Side-chain changes in an antibody Fv against a bacterial transposase

The target is a bacterial IS3/IS911 family transposase.

Target sequence: MKRPESAYMTTETKQKYTAEYKDNAVKRANESSNVAETARELGIKPNTLYNWVYQFSQRTNPDKPERTDEHLYDELKQLRKEVARLKEERDILKKAAAYFARETR

Starting Fv, with heavy (HC) and light (LC) chains each numbered sequentially: VH: EVQLVQSGAEVKKPGSSVKVSCKASGGNFRRLTISWVRQAPGQGLEWMGVIVIKDDFTNYAQKFQGRVTITADESTSTAYMELSSLRSEDTAVYYCARGGLYSAYFDYWGQGTLVTVSS VL: NFMLTQPHSVSESPGKTVTISCTRSSGSIGSNSVQWYQQRPGSAPTTVIYENSRRPSGVPDRFSGSIDSSSNSASLTISGLKTEDEADYYCQSSEGLFEPTVFGGGTKLTVL

This is the structural model for those sequences.
Amino acid sequence: MKRPESAYMTTETKQKYTAEYKDNAVKRANESSNVAETARELGIKPNTLYNWVYQFSQRTNPDKPERTDEHLYDELKQLRKEVARLKEERDILKKAAAYFARETR
Amino acid sequence: EVQLVQSGAEVKKPGSSVKVSCKASGGNFRRLTISWVRQAPGQGLEWMGVIVIKDDFTNYAQKFQGRVTITADESTSTAYMELSSLRSEDTAVYYCARGGLYSAYFDYWGQGTLVTVSS
Amino acid sequence: NFMLTQPHSVSESPGKTVTISCTRSSGSIGSNSVQWYQQRPGSAPTTVIYENSRRPSGVPDRFSGSIDSSSNSASLTISGLKTEDEADYYCQSSEGLFEPTVFGGGTKLTVL
């Protein structure tokens, strides 16, 4: 599998990546189920791609919450769903109790 | 609720291996990273390595490269750290600490597991 | 690659303000985020500051963090000191996400 031309642009020094190459790599990583595998397919170190995704996120979404809380956000979302479910069950039980109280009269 | 619960204290002989577990509850395990950090008695914190669970990607501190293996089992929401060729200077409390996929910090820590290496 | 240097100990009276420094040996302190952890005796660390200056939920606003590029350092400031703040404090940073993490040597805070 061929690496993109810019990934081989070295000067007896470290590889240098164009902004366009980085943007494309980040887009590909965001569409991927496995960022480390995407990095290997592109011929770059996984740490490099993880950091490009992070840096790009910082630049393009300044008004959004920091991604450092993503797992907490997911947990909060799940807990809110469970609370809603429990409130519905509570309300059903309250209606049932009211019905039975009326029936025993 | 978010918790990291680690396996109990262990006493090991030099040359043996230890495998410490860290069960994560609360949240989506696949979207976590788990780092392992140790603390020798009276000493500071020393990072050992990390696993990005959804990608099964690991990176280790150079000092432990070749002796440490970090794994995760999604079915049990448990991460493991195995340290081989134990020496007395490996006596420490071993912590797991969790982060998100793109976070630079640890938001929760396990209670710690004391591993004592003595003959 | 780099080291984070903290004072071995600091002390201050209840109700006062203390600042704990964390100086980076090479590279810019601003290149990567700095975290601060509190560790009470016999307990696991807990996060008090992340991403230089942010507080996790539940951490009082009397804890604050900052960075200073001119001294290449980060600072944890605790105002309105309480005896319960007596602990070891560690700064932490790295060269990037999932790169090897560096902790400072730790600072013992005594509240007299």

All structures and binding effects here are computed, and would need to be confirmed by experiment.

What does HC Y102F + HC D107Q do to the starting design, our first baseline? HC Tyr102 rests against target Val53 and Tyr54, while HC Asp107 has no stable contact.

Result: The predicted effect is negative. No reliable pose emerges, so we cannot tell whether the lost hydroxyl or the lost charge matters.

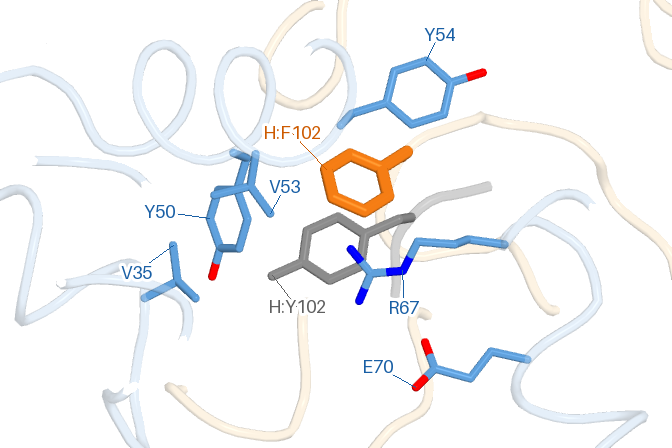
HC Y102F overlaid on the baseline pose near target Val53 and Tyr54, with the old side chain gray, the new one orange and target residues blue. Each close-up shows one of several predicted models, with close polar atoms joined by dashes; the description keeps to bonds found in a majority of the models.

How about HC K54N + HC D55E? HC Lys54 hydrogen-bonds to the backbone of target Ser33. HC Asp55 touches target Asn34 and hydrogen-bonds to Tyr50 and the Val35 backbone.

Result: The predicted effect is strongly negative, with no dependable pose. Hydrogen bonds demand precise distances, so either altered side-chain length could be responsible.

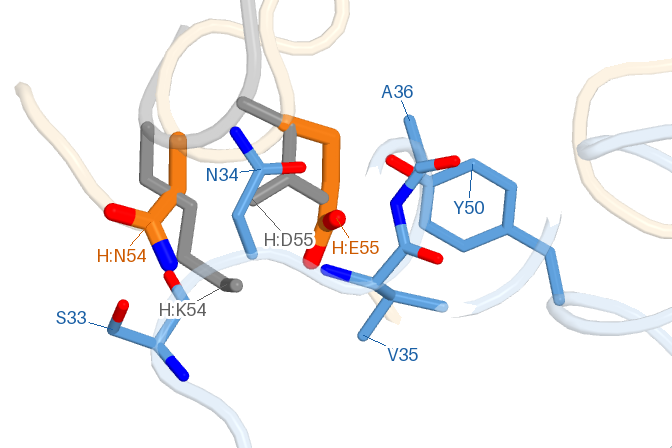
HC K54N + HC D55E overlaid near target Ser33, Asn34, Val35 and Tyr50.

Can one ring replace another in HC F57H? HC Phe57 lies against target Ala36, Pro46, Asn47 and Tyr50.

Result: This change alone has a strongly negative predicted effect, and the binder cannot be placed confidently. Histidine is probably too small or too polar for this largely nonpolar patch.

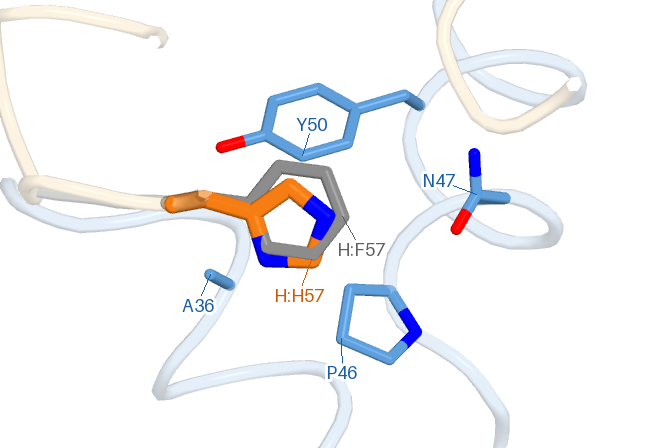
HC F57H overlaid near target Ala36, Pro46, Asn47 and Tyr50.

What follows from HC R98L + HC S103E, both in CDR-H3? HC Arg98 has no consistent target partner, and HC Ser103 touches target Thr68.

Result: A negative effect is predicted. Together the changes make the loop more acidic, but without a trustworthy pose the cause stays open.

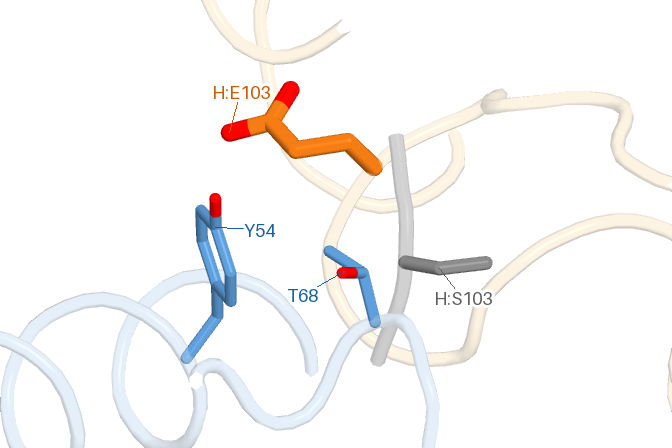
HC S103E overlaid near target Tyr54 and Thr68.

What would you expect from LC N32M? LC Asn32, in CDR-L1, makes no lasting contact with the target.

Result: The predicted effect is positive, and this variant becomes the baseline. LC Met32 reaches target Tyr54, and its flexible, nonpolar side chain plausibly helps by covering that ring. The pose also adjusts, bringing HC Asp55 against target Val35, HC Tyr102 against target Tyr50 and LC Arg54 against target Pro65.

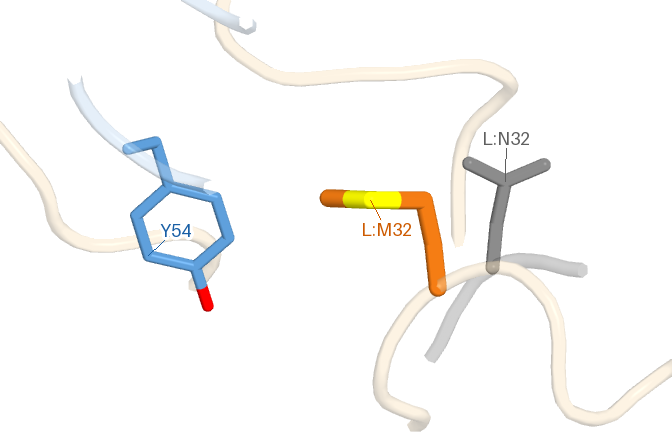
LC N32M beside target Tyr54.

Where does HC Y105G + LC E99T take us? HC Tyr105 touched target Thr68 at the start but has no regular contact in this baseline. LC Glu99 leans on target Asn47.

Result: The effect is predicted to be negative. LC Thr99 still meets target Asn47 and HC Gly105 finds no partner, while HC Tyr102 slips off target Tyr50. Glycine may loosen CDR-H3, though the threonine could also contribute.

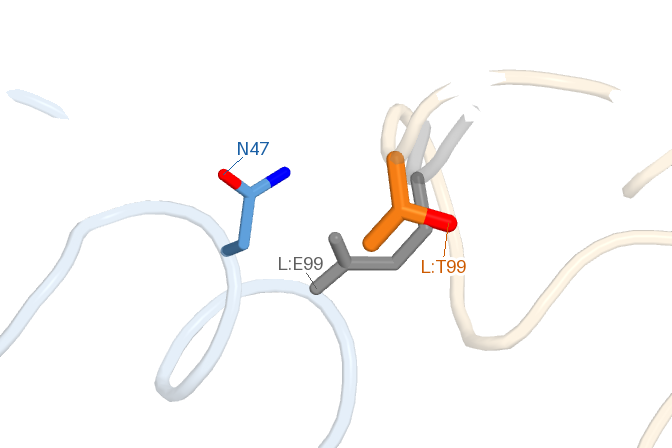
LC E99T beside target Asn47.

What happens with HC G27E + HC D55N? HC Gly27, in CDR-H1, has no stable contact. HC Asp55 sits against target Asn34 and Val35, hydrogen-bonding to the Val35 backbone and Tyr50.

Result: Here the predicted effect is strongly negative, and the pose is uncertain. Asparagine replaces an acceptor oxygen with a donor group and removes the charge, which could spoil those bonds, but HC Glu27 may share the blame.

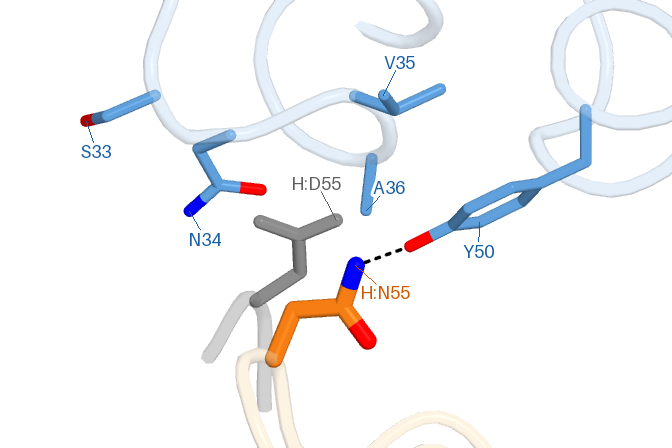
HC D55N with target Asn34, Val35 and Tyr50.

And if that side chain is removed, in HC D55G + HC D107S? HC Asp55 holds the same hydrogen bonds, while HC Asp107 now lies near the like charge of target Glu70.

Result: The predicted effect is negative. HC Ser107 touches target Glu70, the backbones of HC Gly55 and HC Asp56 bond to target Arg40, and HC Lys54 bonds to target Ser33 and Asn34. However, HC Val52 leaves target Tyr50, and target Asn47 loses its bond to LC Phe98 and its contact with LC Glu99. The new contacts apparently do not repay the losses.

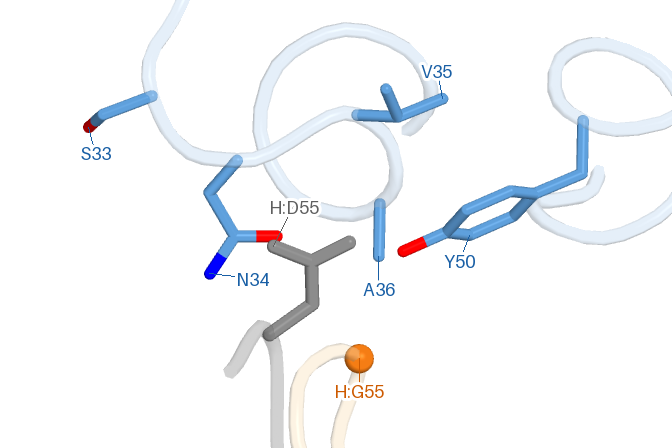
HC D55G with target Ser33, Asn34, Val35 and Tyr50.

How does HC F57Y + HC A104P fare? HC Phe57 covers target Ala36, Pro46, Asn47 and Tyr50, and HC Ala104 has no persistent contact.

Result: With a positive predicted effect, both changes join the baseline. HC Tyr57 keeps the ring contacts and adds a hydrogen bond to target Asn47, HC Pro104 grazes target Tyr54, and LC Arg54 leaves target Pro65. Either the new bond or a proline-stiffened CDR-H3 could explain the gain.

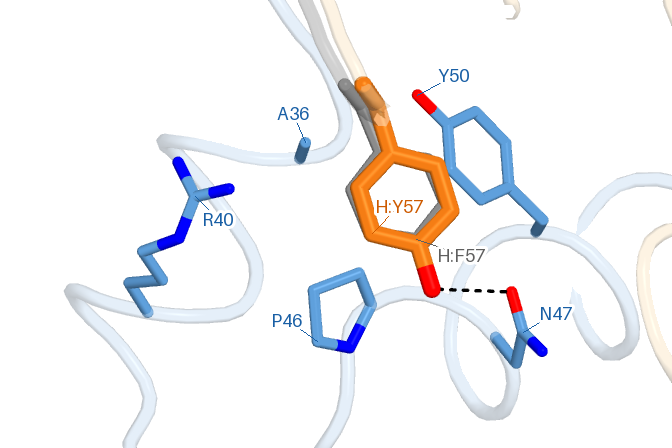
HC F57Y with target Ala36, Pro46, Asn47 and Tyr50.

What does HC Y102L do by itself? HC Tyr102 contacts Tyr50, Val53 and Tyr54 along a target helix.

Result: The predicted effect is about neutral, so the baseline stands. Of those partners, HC Leu102 keeps only target Tyr54, suggesting that the ring's wider reach adds little.

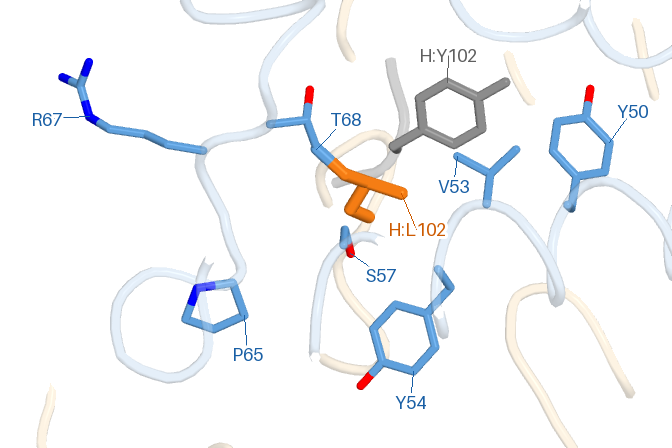
HC Y102L with target Tyr50, Val53 and Tyr54.

What about HC T33A + HC G100K? HC Thr33 lacks a regular partner, and HC Gly100 only brushes target Arg67 and Thr68.

Result: Essentially no effect is predicted, and neither change is kept. Neither new residue engages the target consistently, which may be why they matter little.

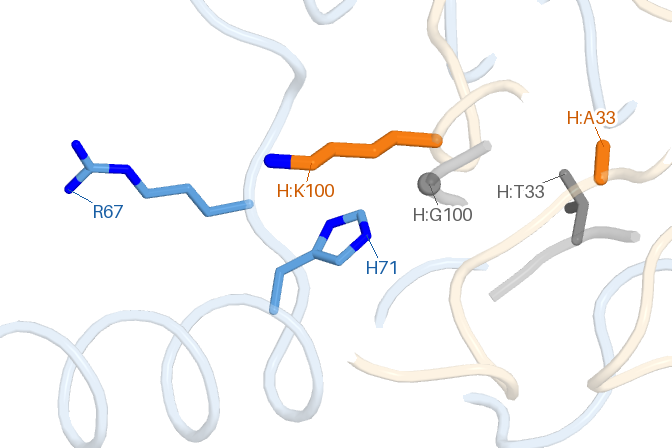
HC T33A + HC G100K with target Arg67 and His71.

How would you judge HC L101I + LC F98S? HC Leu101 skims target Arg67. LC Phe98, in CDR-L3, lies against target Tyr50, and its backbone hydrogen-bonds to target Asn47.

Result: The pair has a strongly negative predicted effect and yields no reliable pose. Serine cannot cover target Tyr50 as a ring does, making it the likelier cause, although it is not tested alone.

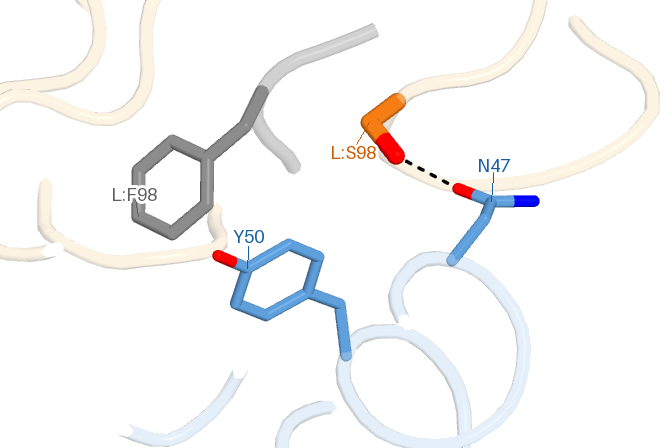
LC F98S with target Asn47 and Tyr50.

What does the framework change LC Y50D bring? LC Tyr50, distinct from the target's Tyr50, has no stable contact across the interface.

Result: The predicted effect is neutral, leaving the baseline unchanged. The pose moves, but LC Asp50 finds no partner either, consistent with a peripheral position.

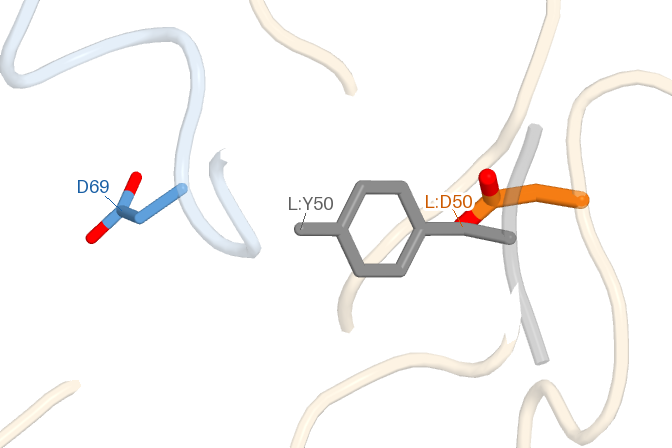
LC Y50D with target Asp69.

Back in CDR-H3, what comes of HC L101W + HC S103V? HC Leu101 lightly touches target Arg67, and HC Ser103 brushes target Glu66, Arg67 and Thr68.

Result: A negative effect is predicted. HC Trp101 grazes target Arg67 and Asp74, and HC Val103 settles against that arginine. HC Lys54 and HC Asp55 gain bonds to the backbones of target Ser33 and Ala36, respectively. These contacts do not explain the loss, though greasy side chains may suit this charged stretch poorly.

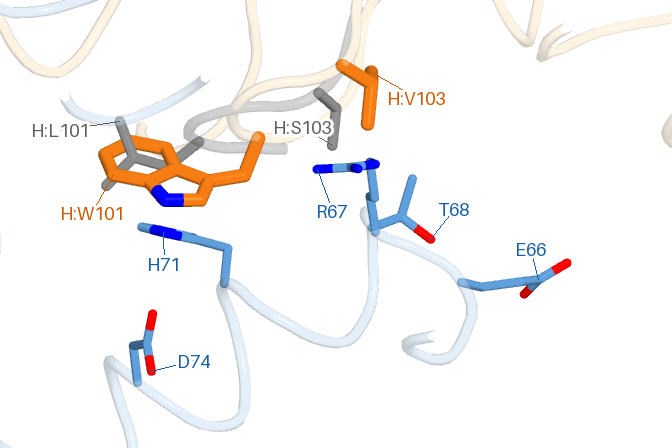
HC L101W + HC S103V with target Glu66, Arg67, Thr68 and Asp74.

Which way does HC L32D + HC V52F go? HC Leu32 has no lasting target contact, while HC Val52 sits against target Tyr50.

Result: The predicted effect is strongly negative. HC Phe52 still meets target Tyr50, but HC Tyr102 loses it, and HC Asp32 has no partner. HC Lys54 and HC Asp55 gain the same backbone bonds as in the previous variant. The larger ring may crowd the site, or the new charge may disturb CDR-H1.

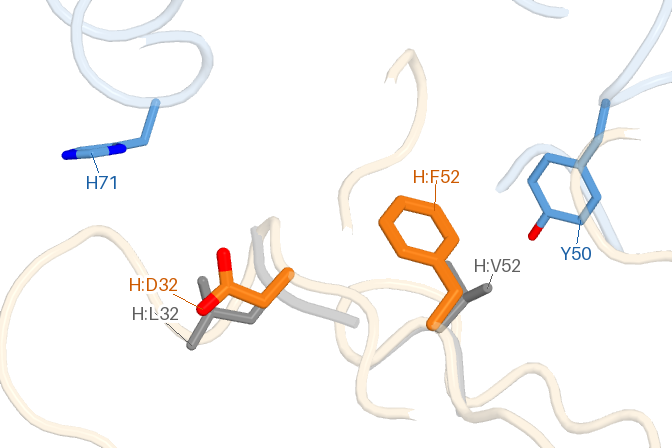
HC L32D + HC V52F with target Tyr50 and His71.

What if an earlier change returns in HC Y102L + LC T101V? HC Tyr102 contacts target Tyr50, Val53 and Tyr54, whereas LC Thr101, in CDR-L3, has no regular partner.

Result: The predicted effect is positive, and both changes enter the baseline. HC Leu102 only skims target Val53, Tyr54 and Ser57, and LC Val101 makes no stable contact. Since the leucine alone is neutral, the valine appears to matter, by itself or in combination. The contacts do not show how.

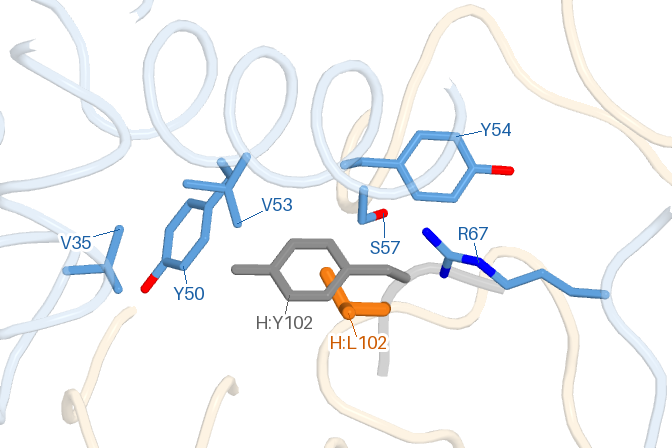
HC Y102L with target Val53, Tyr54 and Ser57.

What happens when HC Y57F removes a hydroxyl? HC Tyr57 covers target Ala36, Pro46, Asn47 and Tyr50, and hydrogen-bonds to that asparagine.

Result: The predicted effect is roughly neutral, and tyrosine stays. HC Phe57 loses the bond but keeps the packing, so the ring seems to do the work. This hints that HC Pro104 drove the earlier paired gain.

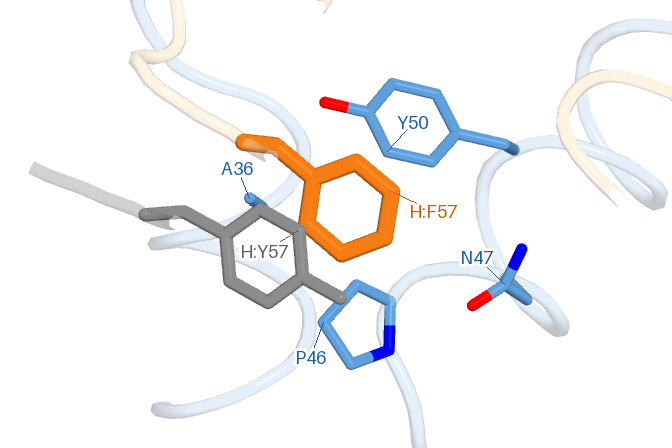
HC Y57F with target Ala36, Pro46, Asn47 and Tyr50.

How does HC D55F + LC G96A compare? HC Asp55 touches target Asn34 and Val35 and bonds to the Val35 backbone and Tyr50. LC Gly96 just reaches target Asn51.

Result: A strongly negative effect is predicted. HC Phe55 lies on target Pro46 and Tyr50 without those bonds, while LC Ala96 still grazes target Asn51. HC Leu101 and HC Leu102 replace HC Val52 against target Tyr50, LC Arg54 bonds to the backbone of target Pro62, and HC Tyr57 loses target Ala36 and Pro46. The new ring probably both removes a polar anchor and displaces its neighbor, though the alanine's share is unknown.

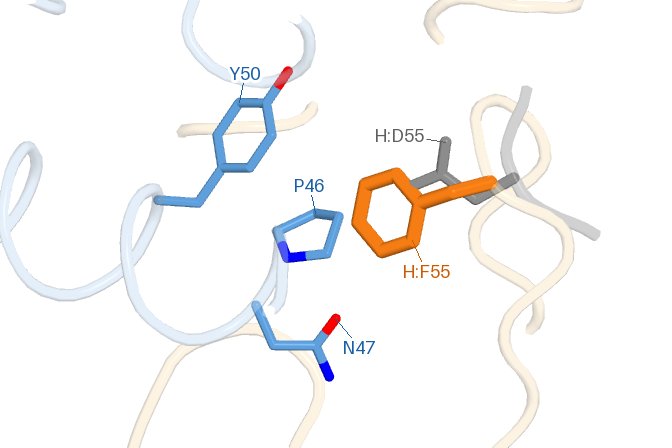
HC D55F near target Pro46, Asn47 and Tyr50, with the baseline overlaid on the variant's pose.

The best design overall carries HC F57Y + HC Y102L + HC A104P + LC N32M + LC T101V. Its predicted binding is far better than that of the start, and its interface is modelled with moderate confidence.

Final sequence: VH: EVQLVQSGAEVKKPGSSVKVSCKASGGNFRRLTISWVRQAPGQGLEWMGVIVIKDDYTNYAQKFQGRVTITADESTSTAYMELSSLRSEDTAVYYCARGGLLSPYFDYWGQGTLVTVSS VL: NFMLTQPHSVSESPGKTVTISCTRSSGSIGSMSVQWYQQRPGSAPTTVIYENSRRPSGVPDRFSGSIDSSSNSASLTISGLKTEDEADYYCQSSEGLFEPVVFGGGTKLTVL

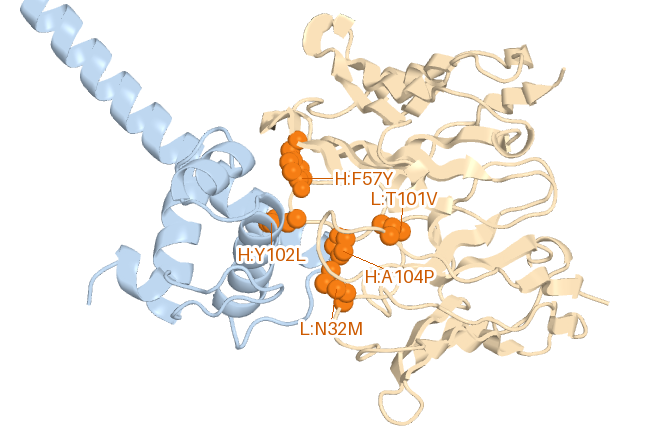
The final complex, with the target pale blue, the binder pale orange and side chains that differ from the start as orange spheres.

So what does this target want? The predictions favor a binder that covers the target helix bearing Asn47, Tyr50 and Tyr54 while holding the nearby Val35 backbone. In CDR-H2, that means a compact HC Val52, a short, charged hydrogen-bond acceptor in HC Asp55, and phenylalanine or tyrosine at HC position 57. In CDR-L3, aromatic LC Phe98 covers target Tyr50 and joins LC Glu99 in bonding to target Asn47, while the LC Leu97 backbone bonds to target Asn51. Nonpolar LC Met32, LC Leu97 and HC Pro104 surround target Tyr54, and LC Val101 with HC Leu102 seems to help indirectly.

The predictions disfavor histidine at HC position 57. On the less certain evidence of paired changes, they also argue against replacing HC Asp55, enlarging HC Val52, stripping the ring from LC Phe98 or adding nonpolar bulk near target Arg67.